# A minibinder on the surface of an EndoU nuclease domain

The surface this binder covers includes a helix with acidic and greasy side chains, a stretch of strands with exposed aromatic rings, several polar loops and the C-terminal tail. It belongs to a bacterial EndoU nuclease domain-containing protein from Bacillota.

Target sequence: MLREKYSHLTPSERSARLQQLAEENAYRRLQELESSIPNAHFLEKHGAQTTLQSQLDRVQYAINPTTKIVETYPNGRLKLPSSATRFMSHRDQLNLIQRSQQILKNTGDIDLAQMPITYKSIIGSGYQRGTLNYGLSYTGQVFFRNNQPITAFPIWGQ

Starting minibinder, 66 residues: MSRRFKSIAQVLASFSVADFRAFRRYVRALGVDMAELEEDERDGLLRRFLREHYGDRGDEFLRRFL

The two are predicted to dock like this:
Amino acid sequence: MLREKYSHLTPSERSARLQQLAEENAYRRLQELESSIPNAHFLEKHGAQTTLQSQLDRVQYAINPTTKIVETYPNGRLKLPSSATRFMSHRDQLNLIQRSQQILKNTGDIDLAQMPITYKSIIGSGYQRGTLNYGLSYTGQVFFRNNQPITAFPIWGQ
Amino acid sequence: MSRRFKSIAQVLASFSVADFRAFRRYVRALGVDMAELEEDERDGLLRRFLREHYGDRGDEFLRRFL
């Protein structure tokens, strides 16, 4: 069916279109998942749709990459992360979340499910606070509350 | 333990599952879920955990970052 729908495209164009559709599907699924979980912010803060500049702004000024709101504690102190990263693609973020969810489902062990997962290719990039060094990431981590993913991020320089 | 870490996040990423479980219990004992912590809060708690659970070795770890 997919080949018939895109038969007017070259093999290269069909491959590019399939990759775009997979990315769009991953983004939609992340949006649905995030919206369904109270206080989840993995896409909002780390999604591939955020810019590298927004991650630099976050690590310097605590500006949320999506809402553009400066995040503060009640006393006015900035919520500055030690690093600010985004995924290279929505497929990478979705894959990380799904792998961690599968570990949780298979083992029932929340600590095992929250352990970092290392990939053979780059899954993200961003900036370290203070130095502002740009760094790549091969390793992601998911934290859960009530067995639901709350955050999922590339670990800077890992 | 002579490894040079470039960030506190790298220390957390190097934990065995047993170390991670101990840290999560430490955080839970304070009435907080790991997932609810802001990143700088988690880093601060990790520094305290290292000092309290590894004594002088925890302080040695932290000095290598700072």

At the outset, the binder's helix 1 lies by the target's tail and helix 2 against target Asp111 and Met115. The following loop crosses target Phe143, and helix 3 reaches target Tyr73 and Ser82.

Every structure here is modeled, and every verdict on binding is a prediction drawn from those models rather than a measurement. Each variant is made from the baseline, the best design so far, and mutations always refer to the binder.

## Helix 2 and the target's serine pair

The first change is Gln10Glu, Arg24Met, Met34Leu and Glu39Gln, and the predicted hold on the target is tighter. Binder Gln39 hydrogen bonds to target Ser83, where glutamate engaged Pro81 and Ser82, and Leu34 takes over methionine's place on target Phe143. Glu10 loses a hydrogen bond to the backbone of target Gly157. Met24 gives up the salt bridge to target Asp111, but binder Arg28 forms one instead. No mutation can be credited alone, and all four enter the baseline.

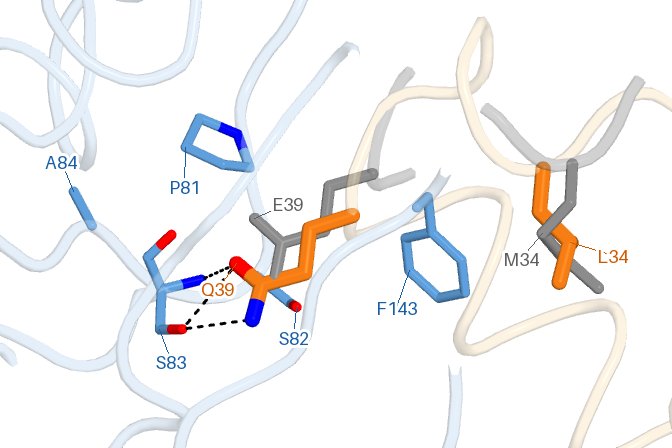
Glu39Gln and Met34Leu near target Pro81, Ser82, Ser83 and Phe143, with old side chains gray, new ones orange and target residues blue. These views use one predicted model apiece and draw its polar contacts as dashes; the text counts only contacts that most of the models share.

Arg21Val, Asp33Trp and Glu38Gln are flagged for a large predicted loss of affinity. Each removes a charge that was paired with the target: Arg21 with Asp109, Asp33 with Arg145, and Glu38 with target Lys45 and Arg58. Lost charge pairing is a plausible cause, but the variant cannot be placed reliably, so its contacts are unknown.

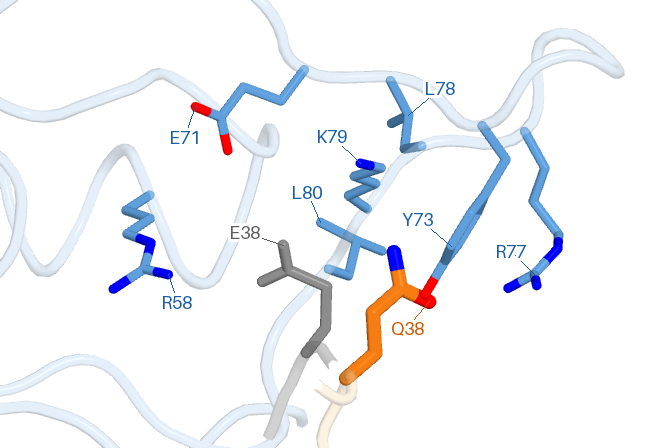
Glu38Gln, with the variant laid onto the baseline's pose, near target Arg58, Glu71, Tyr73 and Lys79.

The variant with Glu10Phe and Gln39Leu is predicted to lose much of its affinity. Binder Phe10 lies against target Gly157 as well as Gln158, while Leu39 trades the hydrogen bond to target Ser83 for packing against Ser83 and Phe153. Covering a hydroxyl without offering it a partner may be costly, although the phenylalanine could share the blame.

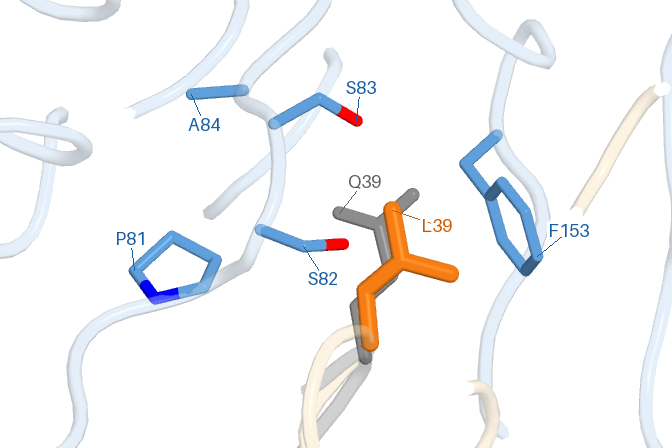
Gln39Leu beside target Ser82, Ser83 and Phe153.

If Phe20Lys and Asp43His go ahead, the baseline is expected to remain by far the better binder. Binder Phe20 normally rests on target Asp111, Gln114 and Met115, and Asp43 hydrogen bonds to target Ser82. No dependable pose emerges for the variant, but a flexible, charged lysine is probably a poor substitute for a ring packed against methionine.

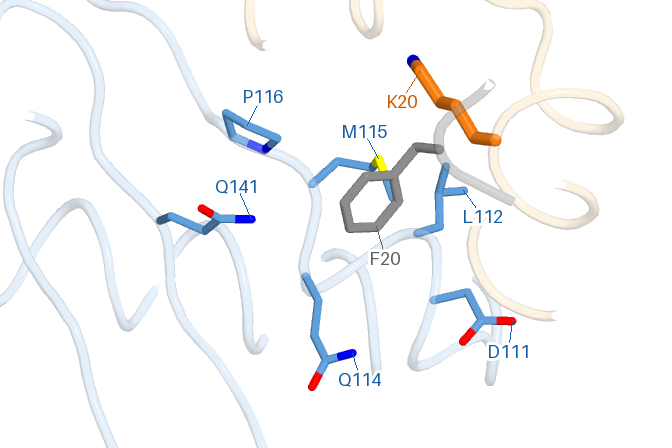
Phe20Lys among target Asp111, Gln114, Met115 and Pro116.

Judged against the baseline, Phe20Ser, Leu34Glu and Asp40Thr confer greatly diminished binding in the model. Binder Ser20 reaches only target Met115, Glu34 merely grazes the target Phe143 ring that leucine covered, and Thr40 cannot keep the salt bridge to target Arg129. The binder shifts, and its Val17 leaves target Met115. Hydrophobic packing and charge pairing seem to suffer together.

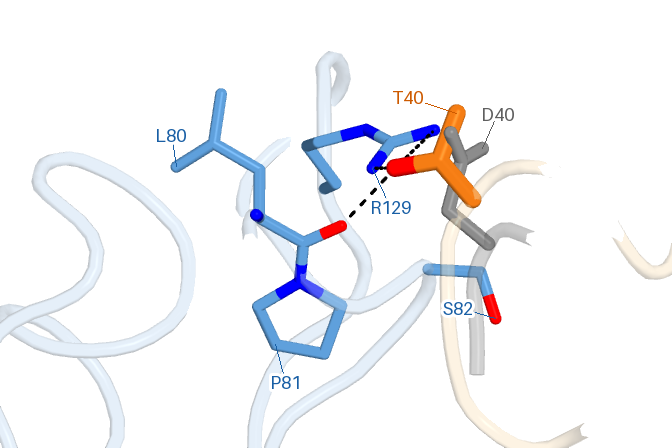
Asp40Thr near target Leu80, Pro81, Ser82 and Arg129.

With Glu10Leu, Phe20Tyr, Met24Arg and Gln39Asp, the binder is expected to bind about as before. Tyr20 keeps the ring's contacts, adds target Pro116 and hydrogen bonds to the backbone of target Gln114, while Arg24 regains its salt bridge to target Asp111. Asp39 exchanges the hydrogen bond to target Ser83 for one to the Ser82 backbone, and Leu10 only brushes the tail. Gains and losses may cancel, and the baseline stands.

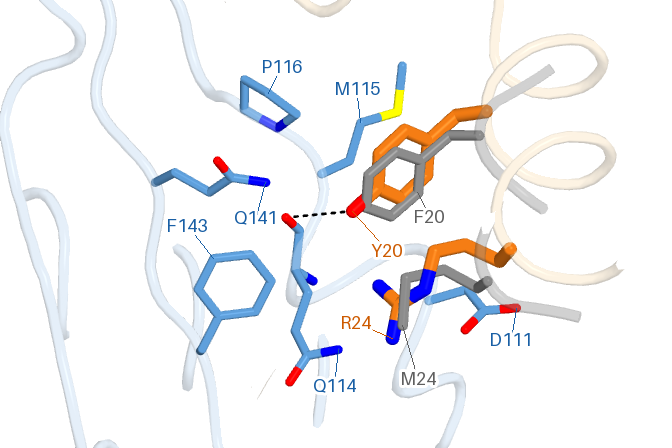
Phe20Tyr and Met24Arg with target Asp111, Gln114, Met115 and Pro116.

## Around target Phe143

The next change is Glu10Asp, Arg28Met, Ala35Met and Glu36Asp, and the computed hold is much looser. The shortened acids still reach target Gln158 and Arg145, and Met35 touches target Phe143 and Ile150 as alanine did. However, Met28 loses the salt bridge to target Asp111, the pose moves, and binder Leu34 comes off Phe143. The missing charge or the extra bulk at position 35 could be responsible.

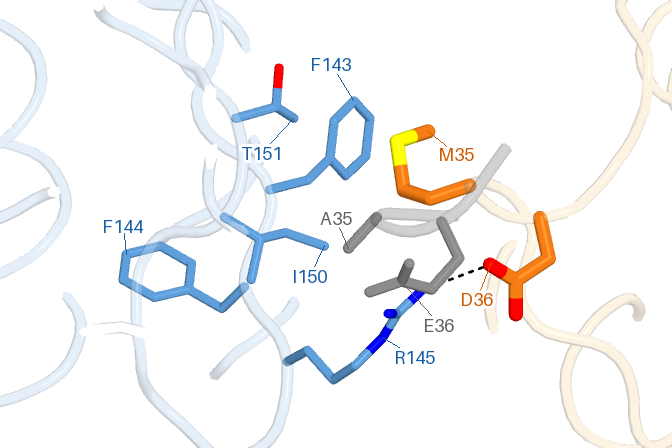
Ala35Met and Glu36Asp by target Phe143, Arg145 and Ile150.

Asp40Glu and Arg42Glu are flagged for a predicted loss of affinity. Binder Glu40 keeps its charge yet loses the salt bridge to target Arg129. Position 42 leaves target Phe143 and hydrogen bonds to target Ser82 as the binder resettles. Arginine generally suits an aromatic face better than a carboxylate does, which may explain part of the loss.

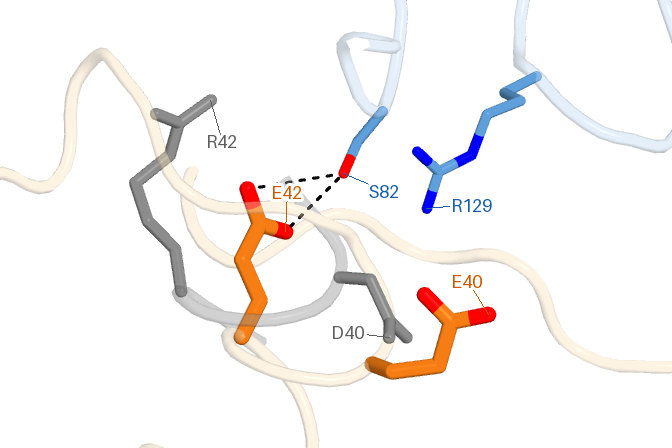
Asp40Glu and Arg42Glu near target Ser82 and Arg129, with the old binder laid onto the new pose.

The variant with Ser16Tyr, Phe20Glu and Arg42Phe loses affinity heavily in the prediction. It has no trustworthy bound arrangement, so only the old contacts offer clues. Binder Ser16 hardly met target Met115, whereas Arg42 lay on target Phe143 and Phe20 on the target helix. A glutamate at position 20 would remove the ring and might also repel target Asp111.

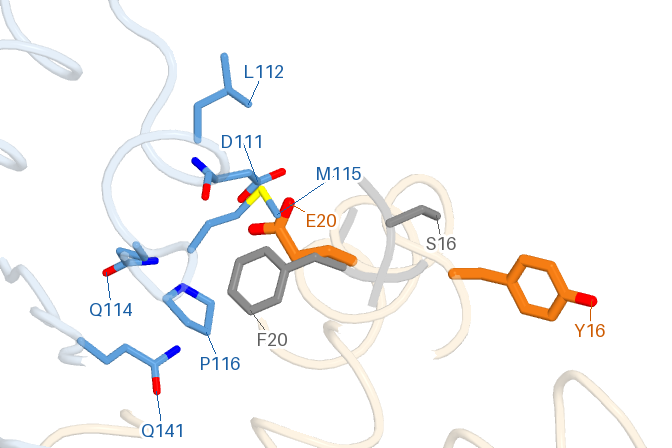
Phe20Glu and Ser16Tyr, with the variant laid onto the baseline's pose, near target Asp111, Gln114 and Met115.

## The target loops at Pro116 and Tyr73

If Ala13Thr and Glu38Asp go ahead, the baseline is predicted to be outperformed. Binder Thr13 keeps alanine's contact with target Gln158, adds a hydrogen bond to it and reaches target Pro116, as suits a side chain with both a hydroxyl and a methyl group. The shorter Asp38 gives up salt bridges to target Lys45 and Arg58 but also withdraws from the like charge of target Glu71. Either mutation could supply the gain, and both are carried forward.

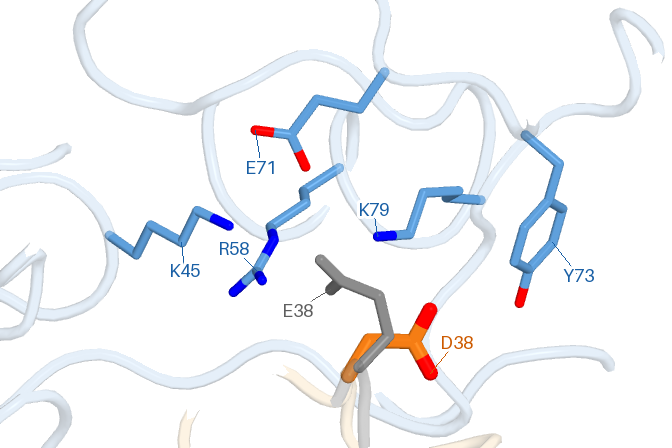
Glu38Asp among target Lys45, Arg58, Glu71, Tyr73 and Lys79.

Judged against this new baseline, Phe20Val and Arg21Tyr confer diminished predicted binding. Binder Val20 still meets target Asp111 and Met115 but swaps Gln114 for Leu112, and Tyr21 replaces the salt bridge to target Asp109 with a hydrogen bond and packing. The pose shifts, separating Thr13 from target Gln158. This acidic helix appears to prefer the original ring and positive charge.

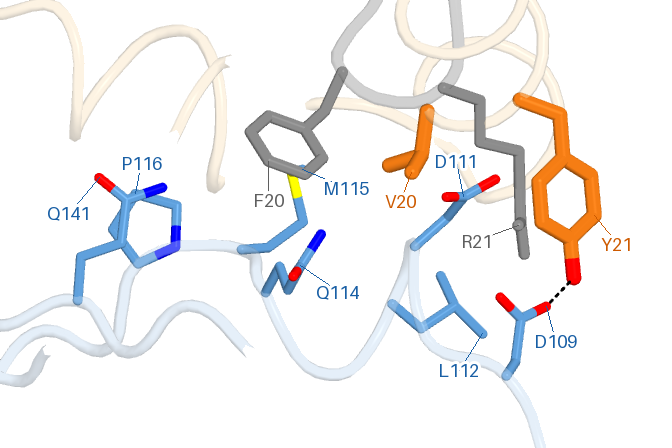
Phe20Val and Arg21Tyr against target Asp109, Asp111, Leu112 and Met115.

With Leu12Ala, Asp40Ala and Glu41Leu, the binder is expected to bind far less avidly. Ala12 still touches target Pro116, but Ala40 loses target Pro81, Ser82 and Arg129, and Leu41 loses the hydrogen bond and packing with target Tyr73. The binder moves, plausibly because helix 3 has been stripped of these polar attachments.

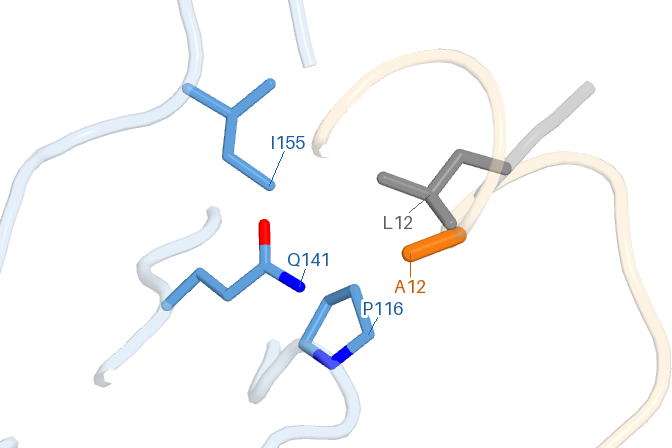
Leu12Ala near target Pro116, Gln141 and Ile155.

When the change is Glu10Leu and Asp40His, the modeled hold is neither clearly tighter nor looser. Position 10 moves from target Gln158 to Ile155 and Gly157, and His40 keeps target Arg129 through a hydrogen bond in place of the salt bridge. Binder Lys6 and Ser7 gain hydrogen bonds while Thr13 and Glu41 lose theirs. The exchange appears even, and the variant is not adopted.

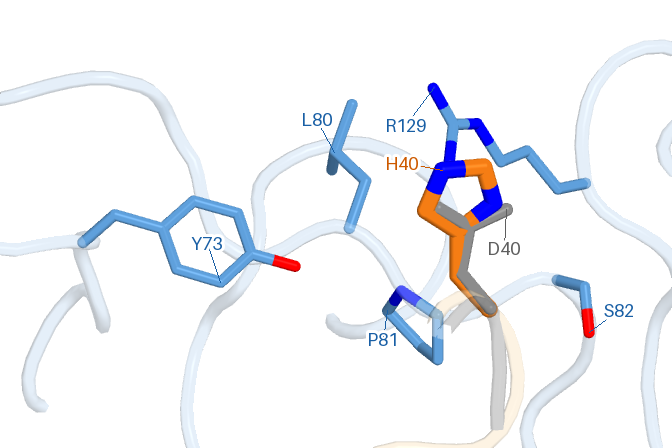
Asp40His beside target Pro81, Ser82 and Arg129.

Ala9Arg and Glu41Ile are flagged for a computed drop in affinity. Binder Arg9 stays on target Gln158, adds Ile155 and hydrogen bonds to target Ser82. Ile41, however, cannot make glutamate's hydrogen bond to target Tyr73 and scarcely reaches it, while binder Asp40 slips off target Pro81 and Ser82. The new contacts, including binder Asp38 taking up Tyr73, apparently do not compensate.

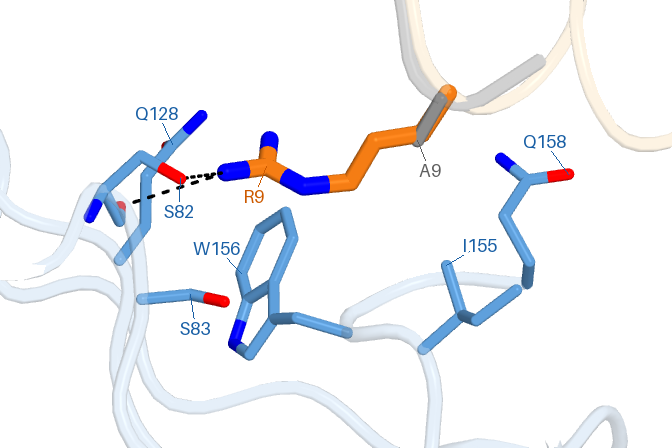
Ala9Arg with target Ser82, Ile155 and Gln158.

## Target Arg129 and the C-terminal tail

The variant with Arg21Phe and Asp40Tyr is predicted to lose a great deal of affinity. Both rings find somewhere to pack, Phe21 on target Asp111 and Leu112, and Tyr40 on target Pro81 and Arg129. Yet the salt bridges to target Asp109 and Arg129 are gone, suggesting that packing alone does not satisfy these charged partners.

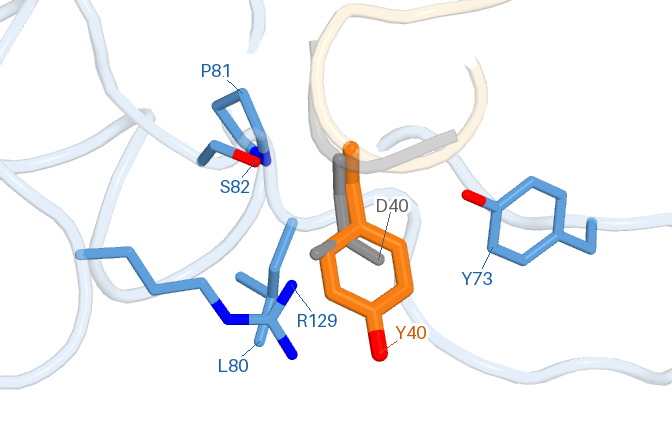
Asp40Tyr near target Pro81, Ser82 and Arg129.

If Glu10Leu, Met24Arg and Asp40His go ahead, the baseline is expected to be outperformed. Binder Leu10 again lies on target Ile155 and Gly157, and His40 hydrogen bonds to target Arg129. Where methionine only packed, Arg24 forms a salt bridge to target Asp111, taking over from binder Arg28. Because Glu10Leu and Asp40His together were about neutral on this same baseline, Met24Arg makes the difference in this setting, probably through that charge pair. All three mutations join the baseline.

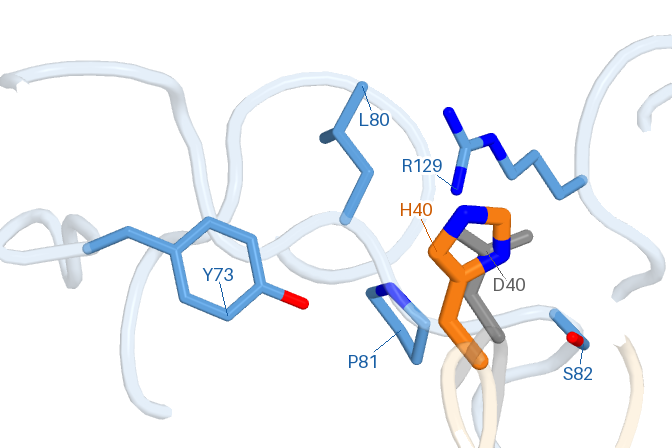
Asp40His among target Tyr73, Pro81, Ser82 and Arg129.

Judged against that baseline, Ala35Ser, Gln39Asp and His40Asp confer sharply diminished binding in the model. Binder Ser35 trades packing on target Phe143 for hydrogen bonds with Phe144 and Arg145, and binder Glu36 loses its salt bridge to Arg145. Asp39 keeps the hydrogen bonds to the target backbone but loses the one to the Ser83 side chain. Asp40 regains its salt bridge to target Arg129, so the contacts explain the size of the loss only in part. Crowding more acids into an already acidic binder segment may contribute.

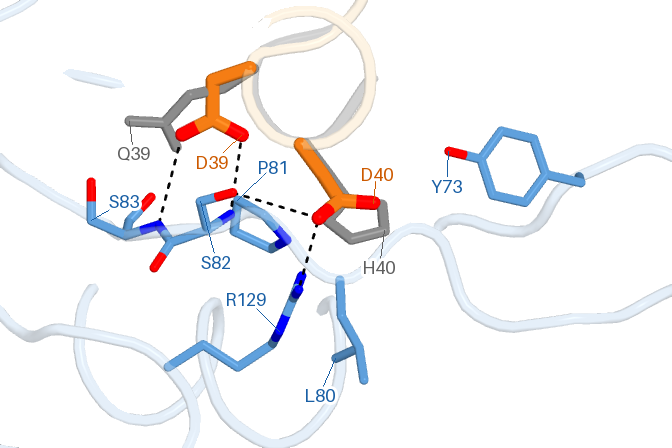
Gln39Asp and His40Asp by target Pro81, Ser82, Ser83 and Arg129.

With Lys6Arg, Phe15Leu and Asp56Glu, the binder is predicted to bind less avidly. Arg6 repeats lysine's contacts with target Gln128, Trp156 and Gly157, position 15 still only skims target Met115, and position 56 has no lasting partner on the target. The contacts do not explain this result, and the baseline is kept.

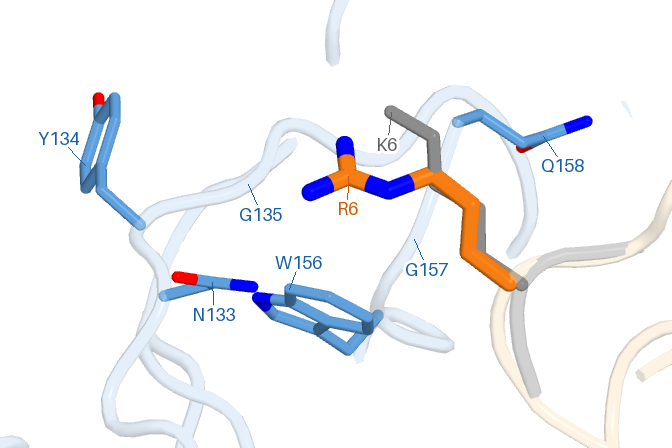
Lys6Arg near target Trp156, Gly157 and Gln158.

## The interface as a whole

The best design differs from the start by Gln10Leu, Ala13Thr, Met34Leu, Glu38Asp, Glu39Gln and Asp40His, with its original Arg24 restored. It is predicted to bind far better than the starting design, and its interface is modeled with confidence.

Final sequence: MSRRFKSIALVLTSFSVADFRAFRRYVRALGVDLAELDQHERDGLLRRFLREHYGDRGDEFLRRFL

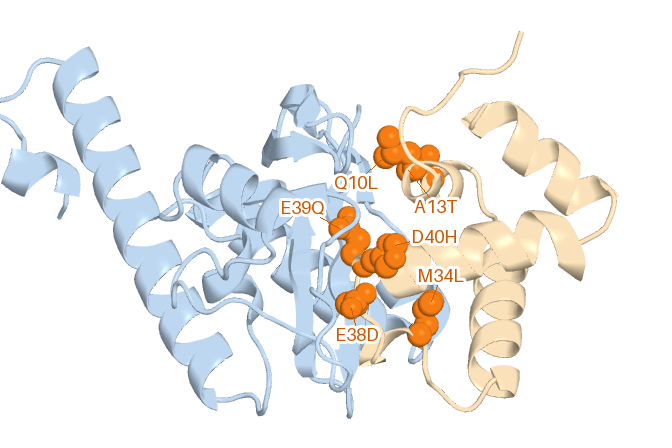
The whole final complex, with the target pale blue, the binder pale orange and the side chains that differ from the start as orange spheres.

Since mutations came in groups, most preferences at single positions are inferences. On the target helix, the predictions favor hydrophobic packing flanked by positive charge: binder Val17 and an aromatic ring at position 20 against target Met115, with Arg21 and Arg24 facing target Asp109 and Asp111. Tyrosine appears tolerated at position 20, whereas every variant with a small or charged residue there fares worse. Target Phe143 is covered by binder Leu34, Ala35 and Arg42, with Glu36 pairing with target Arg145 alongside.

Along the loops, the predictions favor polar partners: glutamine at binder position 39 for target Ser83, histidine or aspartate at 40 for target Arg129, and Asp43 for target Ser82. Thr13 and the short Asp38 are favored as a pair, and Leu10 is accommodated on the target's tail.

The predictions argue against replacing Arg21 with a neutral residue, disturbing the cover over target Phe143, or putting purely hydrophobic side chains at binder positions 39 to 41. On this surface, added packing seldom appears to make up for a charged or polar partner left unanswered.